The target is RsmD, a bacterial enzyme that methylates guanine 966 of 16S ribosomal RNA. The binder is a nanobody, a single antibody domain that reaches its target mainly through three loops, CDR1 to CDR3.

Target sequence, RsmD: MRITSGQYRGRVLEGPKSDKVRPTSDKVRQAIFNILNHGAKPLDGASVLDLFCGTGGLGIEALSNGASAVHFVDMDTSLIRKNIDKLGIGDEAQVTRKDVLKFHTPKTYDFIFMDPPYHMELAHKTLEHLQSLGVMKPDSLLIVETEKEAKLPPSFKIIQEKIYGDIKVSFLEQDQ
Starting nanobody sequence: EVQLVESGGGLVQAGGSLRLSCVASGILLSRGPVAWYRQPPGNERDWVATIYKDRTLYADSVKGRFTVSRDNAKNTLYLQMNSLEPEDTATYYCWDSQYQIWGQGTLVTVSS

Predicted starting complex, target first:
Amino acid sequence: MRITSGQYRGRVLEGPKSDKVRPTSDKVRQAIFNILNHGAKPLDGASVLDLFCGTGGLGIEALSNGASAVHFVDMDTSLIRKNIDKLGIGDEAQVTRKDVLKFHTPKTYDFIFMDPPYHMELAHKTLEHLQSLGVMKPDSLLIVETEKEAKLPPSFKIIQEKIYGDIKVSFLEQDQ
Amino acid sequence: EVQLVESGGGLVQAGGSLRLSCVASGILLSRGPVAWYRQPPGNERDWVATIYKDRTLYADSVKGRFTVSRDNAKNTLYLQMNSLEPEDTATYYCWDSQYQIWGQGTLVTVSS
């Protein structure tokens, strides 16, 4: 698993110990950040929330592309802590070991990534939870990875969606 | 300008009750999530309760004892605290998500 662009391009991340865990592929992550880097909302100086962070691939890629800080949240933070140490990015990273559905913070973020494990119900529940948290500014961009058949709550404005094999990546803003 | 002002804190014996108020000016509390946080002495600020639209959420430690509510006409957030325990001792803060602002806090001390 390798950082695909930016300051840390080519750096190797520690991967899952089990074959049952499938992190976002390098190709999908590269495609996401190609879209973000050509978008209107700059990553440079941005604050980032990485929900269900796993290895931290998405949040670390954001740091590599100029984000100033990333908050990583997962039930299991062992891999992200190893990768933070390996890259020496401790000053830019905050790690919270918590069930995302029980996570609360007074902070807001410019970009929010979420790659929930596996099933539609958790993605839907997490999106509803985010609305109650107050973590999104009006122009915050939410990047959600789901199964390609996924239906998202109508309370979010879909900016665009892309299909990559069996997965869908949705770019969302808060609906006014 | 935009301001949140908490009140209603004080000293109370364990098992007692208090009602905290947070009055907002310069913003409408009804437009986004609003929350209560608390900071126990020597500790970090912890989330307590949130209200957004018709949804209320509570930290496990206060569920069943605390009730968050909002009076939109008075632009006021409330926290009803029942069955208070010494570990509820903290400075309680009102927080608004729209402007990411805090009140100055109100101290609650629960004696054994």

Residues are numbered sequentially along each chain as shown, not by an antibody scheme. All structures and all binding effects here are computed from modelled complexes; nothing is measured.

The site on RsmD combines a loop, His104 to Thr108, with helix residues Lys102, Glu128, His129, Gln131, Ser132 and Leu133, and with Gly134 in the loop just after them. In the starting model, the nanobody's Tyr37, Trp95 and Trp102 pack against the target's Pro106, and its Trp47 against His104. Gln100 packs on Thr108 and hydrogen-bonds to it. Asp60 forms a salt bridge with Lys102. CDR1 and CDR2 cover the helix: Pro33 lies on Ser132, Tyr52 on Gln131, and Arg55 hydrogen-bonds to the backbone of Glu128.

Each design below starts from the current lead, the best design so far. For each one, try to answer the question before reading on.

### Design 1: valine in place of Thr50

Thr50 sits in CDR2, near the target's His104 and Ser132. What happens when its hydroxyl gives way to a purely greasy side chain of similar size?

Prediction: computed binding goes down sharply, and the starting design remains the current lead. Thr50 makes only slight contact with His104 and Ser132, yet with valine the model finds no reliable placement for the nanobody. The lost polarity may matter, but such light contacts don't explain so large a drop.

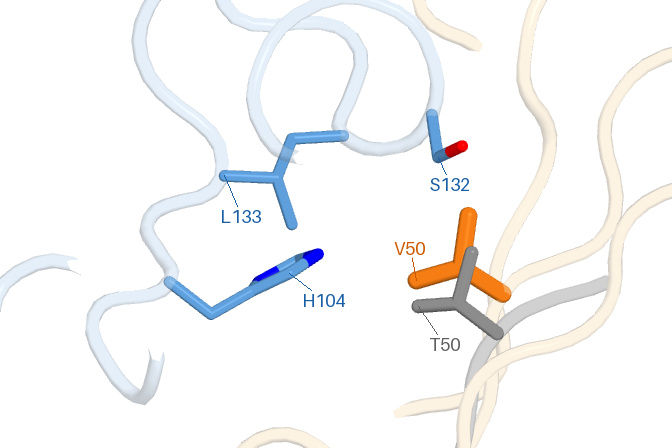
Valine (orange) in place of the binder's Thr50 (gray), near the target's His104, Ser132 and Leu133 (blue). Each close-up shows one of several predicted models, with close polar atoms joined by dashes; the text goes by what most predictions agree on, which may be fewer bonds.

### Design 2: phenylalanine in place of Leu57

Leu57, also in CDR2, lies close to the same two target residues. Does a larger, aromatic side chain help here?

Prediction: this mutation is expected to reduce affinity, so the current lead is unchanged. Leu57 only grazes His104 and Ser132, and the phenylalanine version has no dependable modelled interface. One likely reason is size: the ring may be too bulky for this spot.

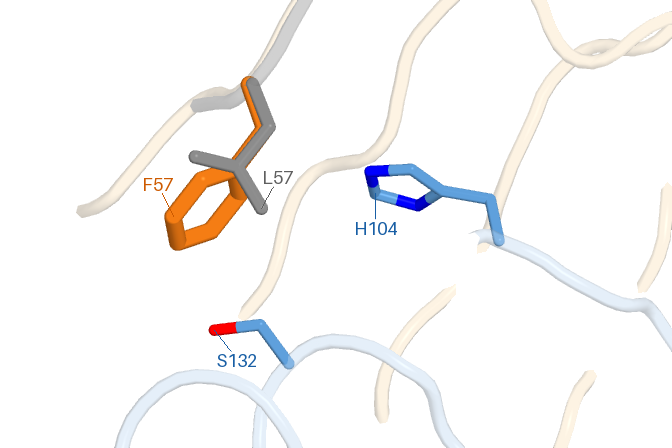
Phenylalanine in place of the binder's Leu57, laid onto the earlier design's pose beside the target's His104 and Ser132.

### Design 3: threonine in place of Pro33, aspartate in place of Leu57

Here CDR1 and CDR2 change together, and both positions turn from greasy to polar. How does the pair fare?

Prediction: computed binding goes up, and both mutations are carried into the current lead. Pro33 packs on Ser132, whereas Thr33 hydrogen-bonds to that residue's backbone. Asp57 still meets His104 only lightly. The new hydrogen bond is a plausible reason for the gain, but the two mutations aren't separated, so neither can claim it.

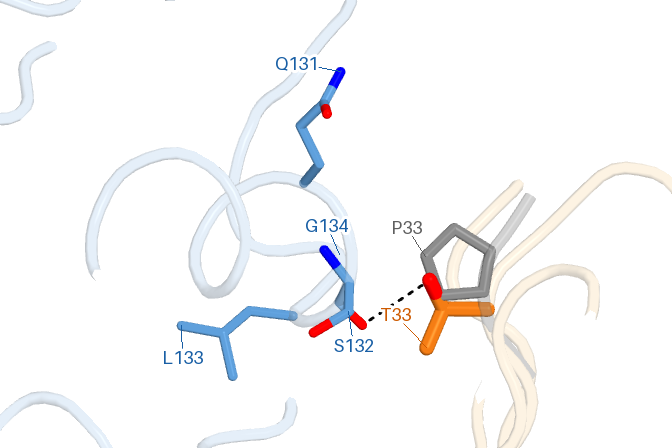
Threonine in place of the binder's Pro33, near the target's Gln131, Ser132, Leu133 and Gly134.

### Design 4: aspartate in place of Ser97

Ser97 is a small CDR3 residue facing the target's Gly134. What does a negative charge do there?

Prediction: the predicted effect is strongly negative, and the current lead stays. Serine packs against Gly134; with aspartate, the model no longer settles on a trustworthy complex. A charge with no evident partner is a possible cause.

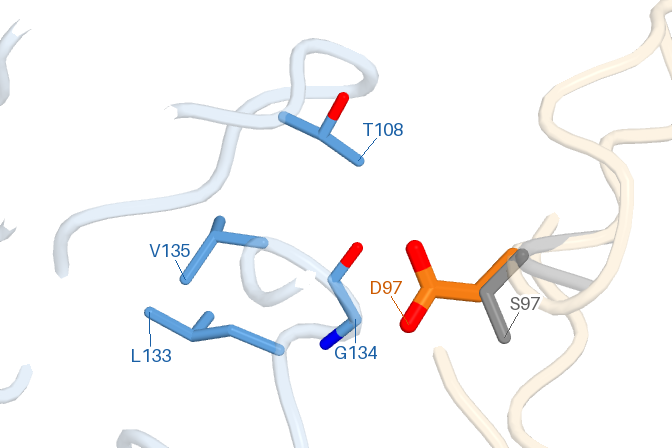
Aspartate in place of the binder's Ser97, laid onto the earlier design's pose near the target's Thr108, Leu133, Gly134 and Val135.

### Design 5: aspartate in place of Arg55

Arg55, in CDR2, lies near the target's Glu128 and Ser132. What if its charge is reversed?

Prediction: predicted binding is much weaker, and the mutation is dropped. Arginine touches Glu128 and Ser132 only lightly in the current lead, but aspartate leaves no confident modelled interface. Charge offers a simple reading: arginine suits a neighbour like Glu128, while aspartate would repel it.

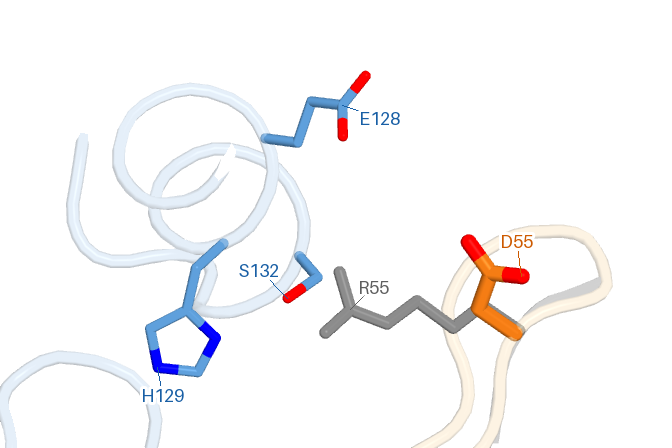
Aspartate in place of the binder's Arg55, near the target's Glu128, His129 and Ser132.

### Design 6: alanine in place of Thr33

This mutation trims the CDR1 threonine back to a single methyl group. How much does the rest of that side chain matter?

Prediction: this design is predicted to impair binding, and Thr33 stays in the current lead. The threonine's hydrogen bond to the backbone of Ser132 disappears, leaving alanine with a faint touch on the same residue. Alanine's side chain cannot hydrogen-bond, which probably accounts for at least part of the loss.

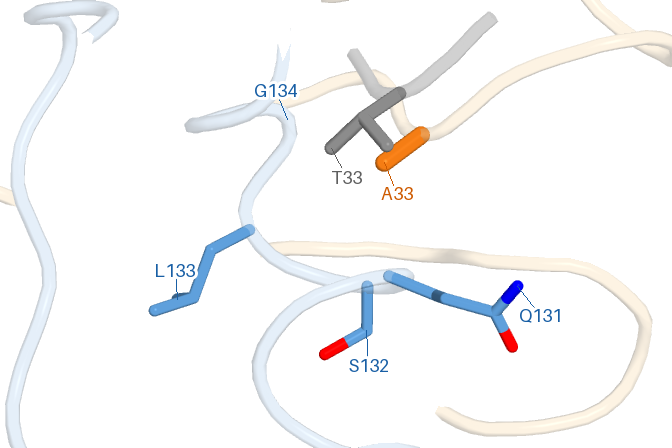
Alanine in place of the binder's Thr33, near the target's Gln131, Ser132, Leu133 and Gly134.

### Design 7: glutamine in place of Tyr52, histidine in place of Asp57

Both mutations fall in CDR2. Can glutamine and histidine stand in for tyrosine and aspartate?

Prediction: computed binding falls steeply, and neither mutation is kept. Tyr52 packs on Gln131 and Ser132, and Asp57 lightly touches His104; the double mutant gives no reliable picture of either contact. Losing the aromatic ring may hurt, but this design alone can't say which mutation does the damage.

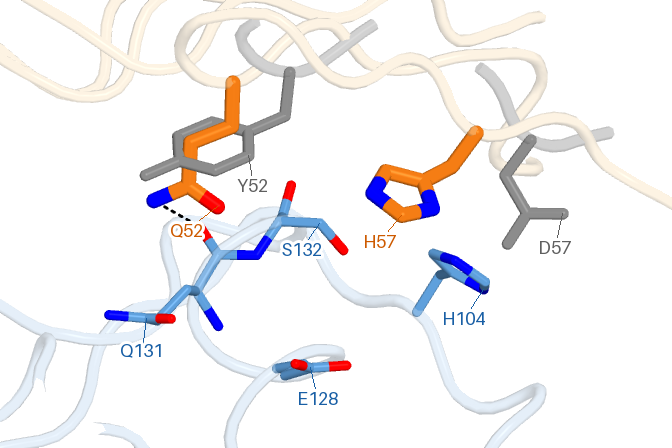
Glutamine and histidine in place of the binder's Tyr52 and Asp57, near the target's His104, Glu128, Gln131 and Ser132.

### Design 8: lysine in place of Tyr52, alanine in place of Ser97

Now a CDR2 mutation is paired with one in CDR3. What do a flexible positive charge at 52 and a bare methyl group at 97 do?

Prediction: the pair is expected to reduce affinity greatly, so the current lead holds. Before the change, Tyr52 covers Gln131 and Ser132 while Ser97 packs on Gly134. Afterwards, neither contact can be modelled with confidence. Lysine lacks tyrosine's flat ring, but the blame can't be divided between the two positions.

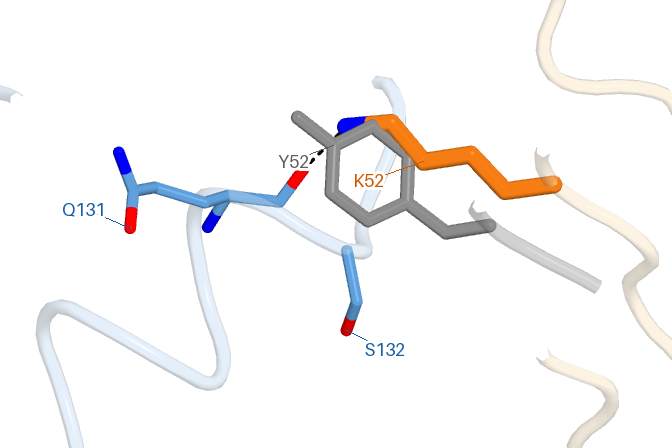
Lysine in place of the binder's Tyr52, near the target's Gln131 and Ser132.

### Design 9: leucine in place of Tyr52

This time position 52 changes alone. Is a greasy side chain enough, or does the ring matter?

Prediction: predicted binding is far weaker, and tyrosine stays. Its packing on Gln131 and Ser132 gives way to a complex the model can't place reliably. As leucine is greasy but not aromatic, greasiness alone seems not to be enough here.

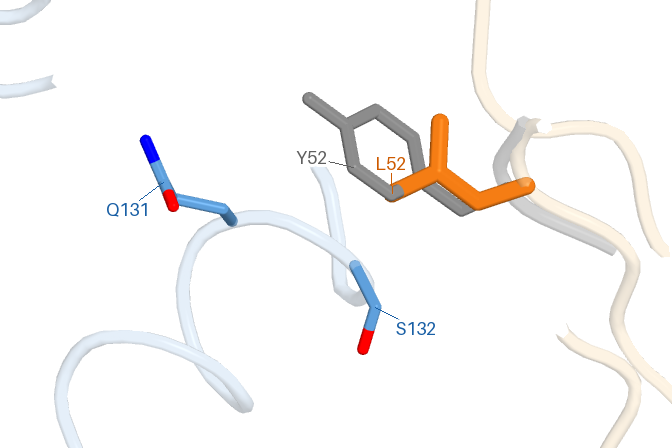
Leucine in place of the binder's Tyr52, near the target's Gln131 and Ser132.

### Design 10: phenylalanine in place of Thr33, threonine in place of Arg55

CDR1 gains a large ring while CDR2 loses a long, charged side chain. What is the combined effect?

Prediction: the predicted effect is heavily negative, and both mutations are left out. Thr33's hydrogen bond to the Ser132 backbone and Arg55's light contacts with Glu128 and Ser132 have no dependable replacement. Phenylalanine's side chain can't hydrogen-bond and threonine carries no charge, so either change could contribute.

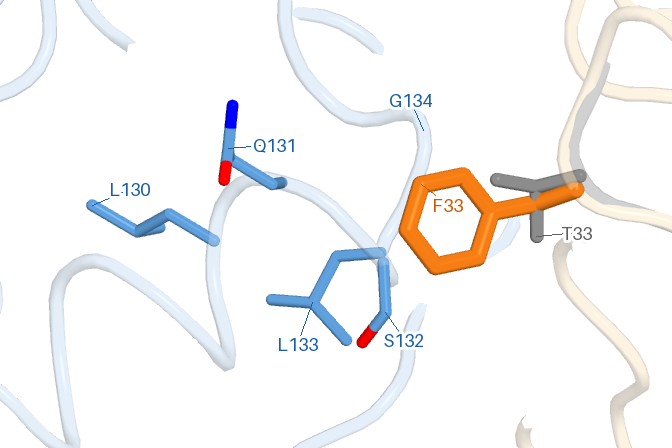
Phenylalanine in place of the binder's Thr33, laid onto the earlier design's pose near the target's Leu130, Gln131, Ser132, Leu133 and Gly134.

### Design 11: phenylalanine in place of Trp95

Trp95, in CDR3, lies against the target's Pro106. Does a smaller aromatic side chain serve as well?

Prediction: this mutation is predicted to improve binding, and Phe95 joins the current lead. Phenylalanine still packs on Pro106, and the nearby Gln100 gains a hydrogen bond to that residue's backbone. Perhaps the smaller ring lets Gln100 settle better.

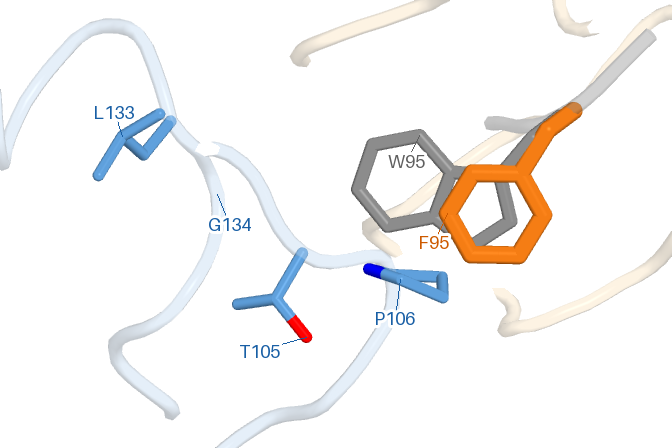
Phenylalanine in place of the binder's Trp95, near the target's Thr105, Pro106, Leu133 and Gly134.

### Design 12: tyrosine in place of Asp57

In the current lead, Asp57 hydrogen-bonds to the target's His104. Can tyrosine, which is polar but much larger, replace it?

Prediction: computed binding drops by a wide margin, and Asp57 stays. The hydrogen bond to His104 is lost from view, since the tyrosine version has no confident complex. Tyrosine's bulk and its lack of negative charge are both plausible reasons.

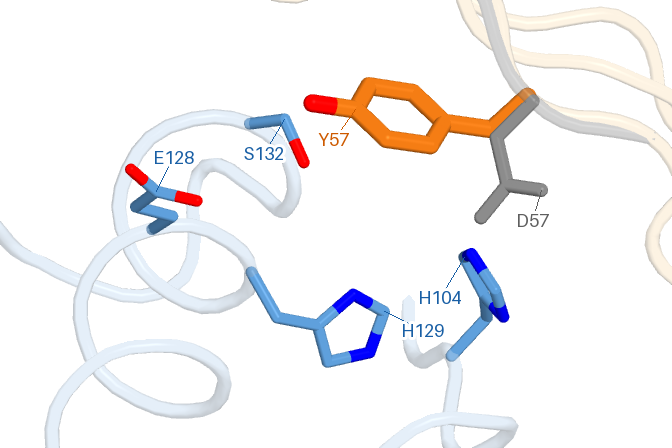
Tyrosine in place of the binder's Asp57, laid onto the earlier design's pose near the target's His104, Glu128, His129 and Ser132.

### Design 13: alanine in place of Thr33, with Phe95 present

This CDR1 mutation has been seen before, but the current lead now carries Phe95. Does the new background change the answer?

Prediction: predicted binding is much weaker, and threonine is retained. In this background Thr33 packs on Ser132 and Leu133 as well as hydrogen-bonding to the Ser132 backbone. Alanine keeps only a slight touch on Ser132, so there is more contact to lose.

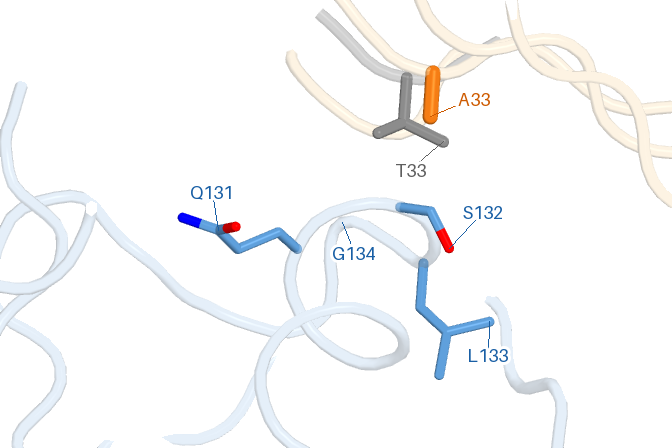
Alanine in place of the binder's Thr33 in the Phe95 background, near the target's Gln131, Ser132, Leu133 and Gly134.

### Design 14: lysine in place of Arg55, methionine in place of Phe95

One mutation keeps a positive charge in CDR2; the other swaps a ring for a flexible greasy chain in CDR3. Where does this leave the design?

Prediction: computed binding is essentially unchanged, and the current lead stays as it is. Lysine loses arginine's light contacts with Glu128 and Gln131, while methionine still packs on Pro106. Keeping the charge and the greasy contact may be enough, though one mutation could also be masking the other.

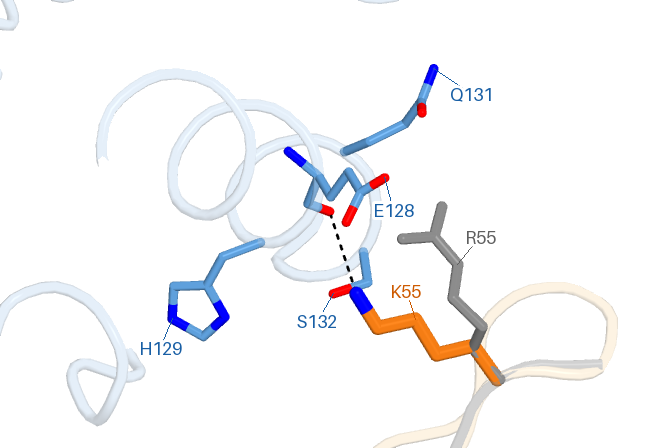
Lysine in place of the binder's Arg55, near the target's Glu128, His129, Gln131 and Ser132.

### Design 15: histidine in place of Thr33

Histidine is larger than threonine and can also hydrogen-bond. Does it suit this CDR1 position?

Prediction: the mutation is expected to reduce affinity, so Thr33 remains. Yet the contacts look richer: histidine hydrogen-bonds to the backbones of Gln131 and Gly134 and packs on Ser132, Leu133 and Gly134. What disappears is the hydrogen bond to the Ser132 backbone. The contacts as a whole don't explain the result.

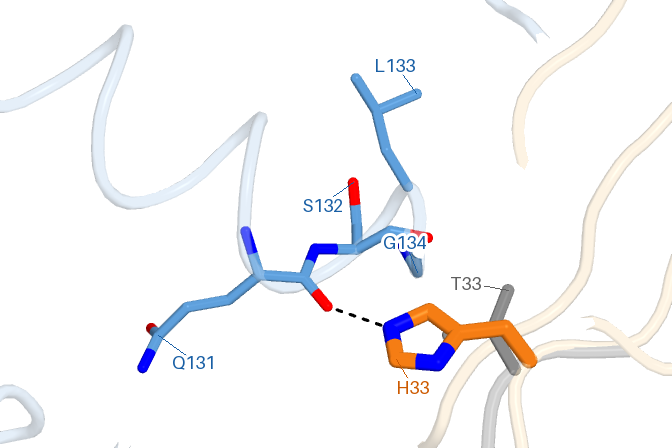
Histidine in place of the binder's Thr33, near the target's Gln131, Ser132, Leu133 and Gly134.

### Design 16: histidine in place of Ser97

In the current lead, Ser97 packs on Gly134 and hydrogen-bonds to its backbone. What does a larger, polar ring do at this CDR3 position?

Prediction: predicted binding is stronger, and His97 enters the current lead. Histidine keeps both contacts with Gly134, adds a hydrogen bond to the Leu133 backbone, and packs on Pro106. Thr33 gives up its packing on Leu133. The likely benefit is reach: the larger side chain touches the loop and the end of the helix together.

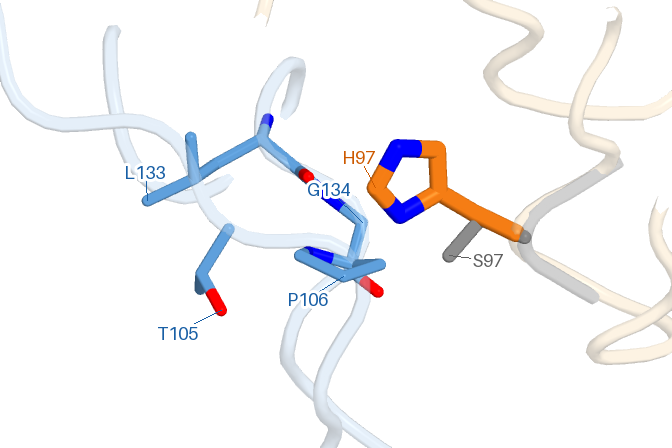
Histidine in place of the binder's Ser97, near the target's Thr105, Pro106, Leu133 and Gly134.

### The final design

The best design overall is this last lead, with Thr33, Asp57, Phe95 and His97. Its computed binding is far stronger than that of the starting nanobody, and its modelled interface is confident.

Final nanobody sequence: EVQLVESGGGLVQAGGSLRLSCVASGILLSRGTVAWYRQPPGNERDWVATIYKDRTDYADSVKGRFTVSRDNAKNTLYLQMNSLEPEDTATYYCFDHQYQIWGQGTLVTVSS

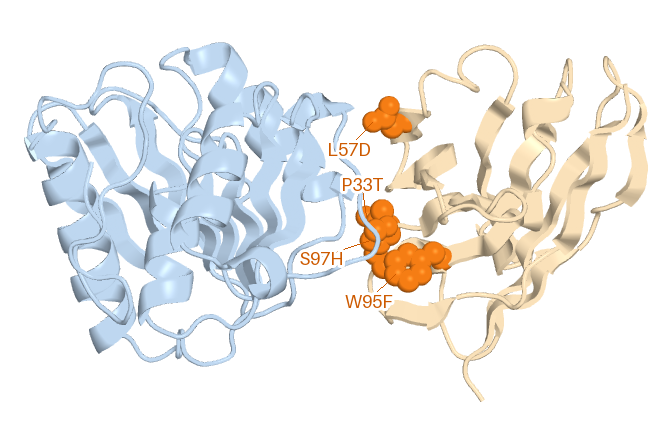
The whole final complex, with RsmD in pale blue, the nanobody in pale orange, and the side chains that differ from the start as orange spheres.

### What this target wants from a binder

The predictions favor a binder that grips both the His104 to Thr108 loop and the helix ending near Gly134. Against Pro106, they favor a greasy side chain at position 95. Phenylalanine does better than tryptophan, and methionine may be tolerated, though it is modelled only alongside lysine at 55. Tyr37 and Trp102 also pack there, Trp47 covers His104, and Asp60 pairs with Lys102; these four are never varied, so their importance is only inferred.

On the helix, position 52 favors tyrosine: leucine fails alone, and glutamine and lysine fail in pairs. Position 33 favors a small side chain that can hydrogen-bond to the Ser132 backbone. Alanine is too little, and histidine does worse despite its many contacts. Position 55 favors a positive charge near Glu128, and aspartate is the clear thing to avoid.

At position 57, aspartate can hydrogen-bond to His104, while large aromatic side chains do poorly; its own share of the early gain remains unproven. Position 97 favors histidine, which bridges Pro106 and Gly134, over serine, and aspartate is best avoided. Thr50 is best left alone, even though its contacts don't show why.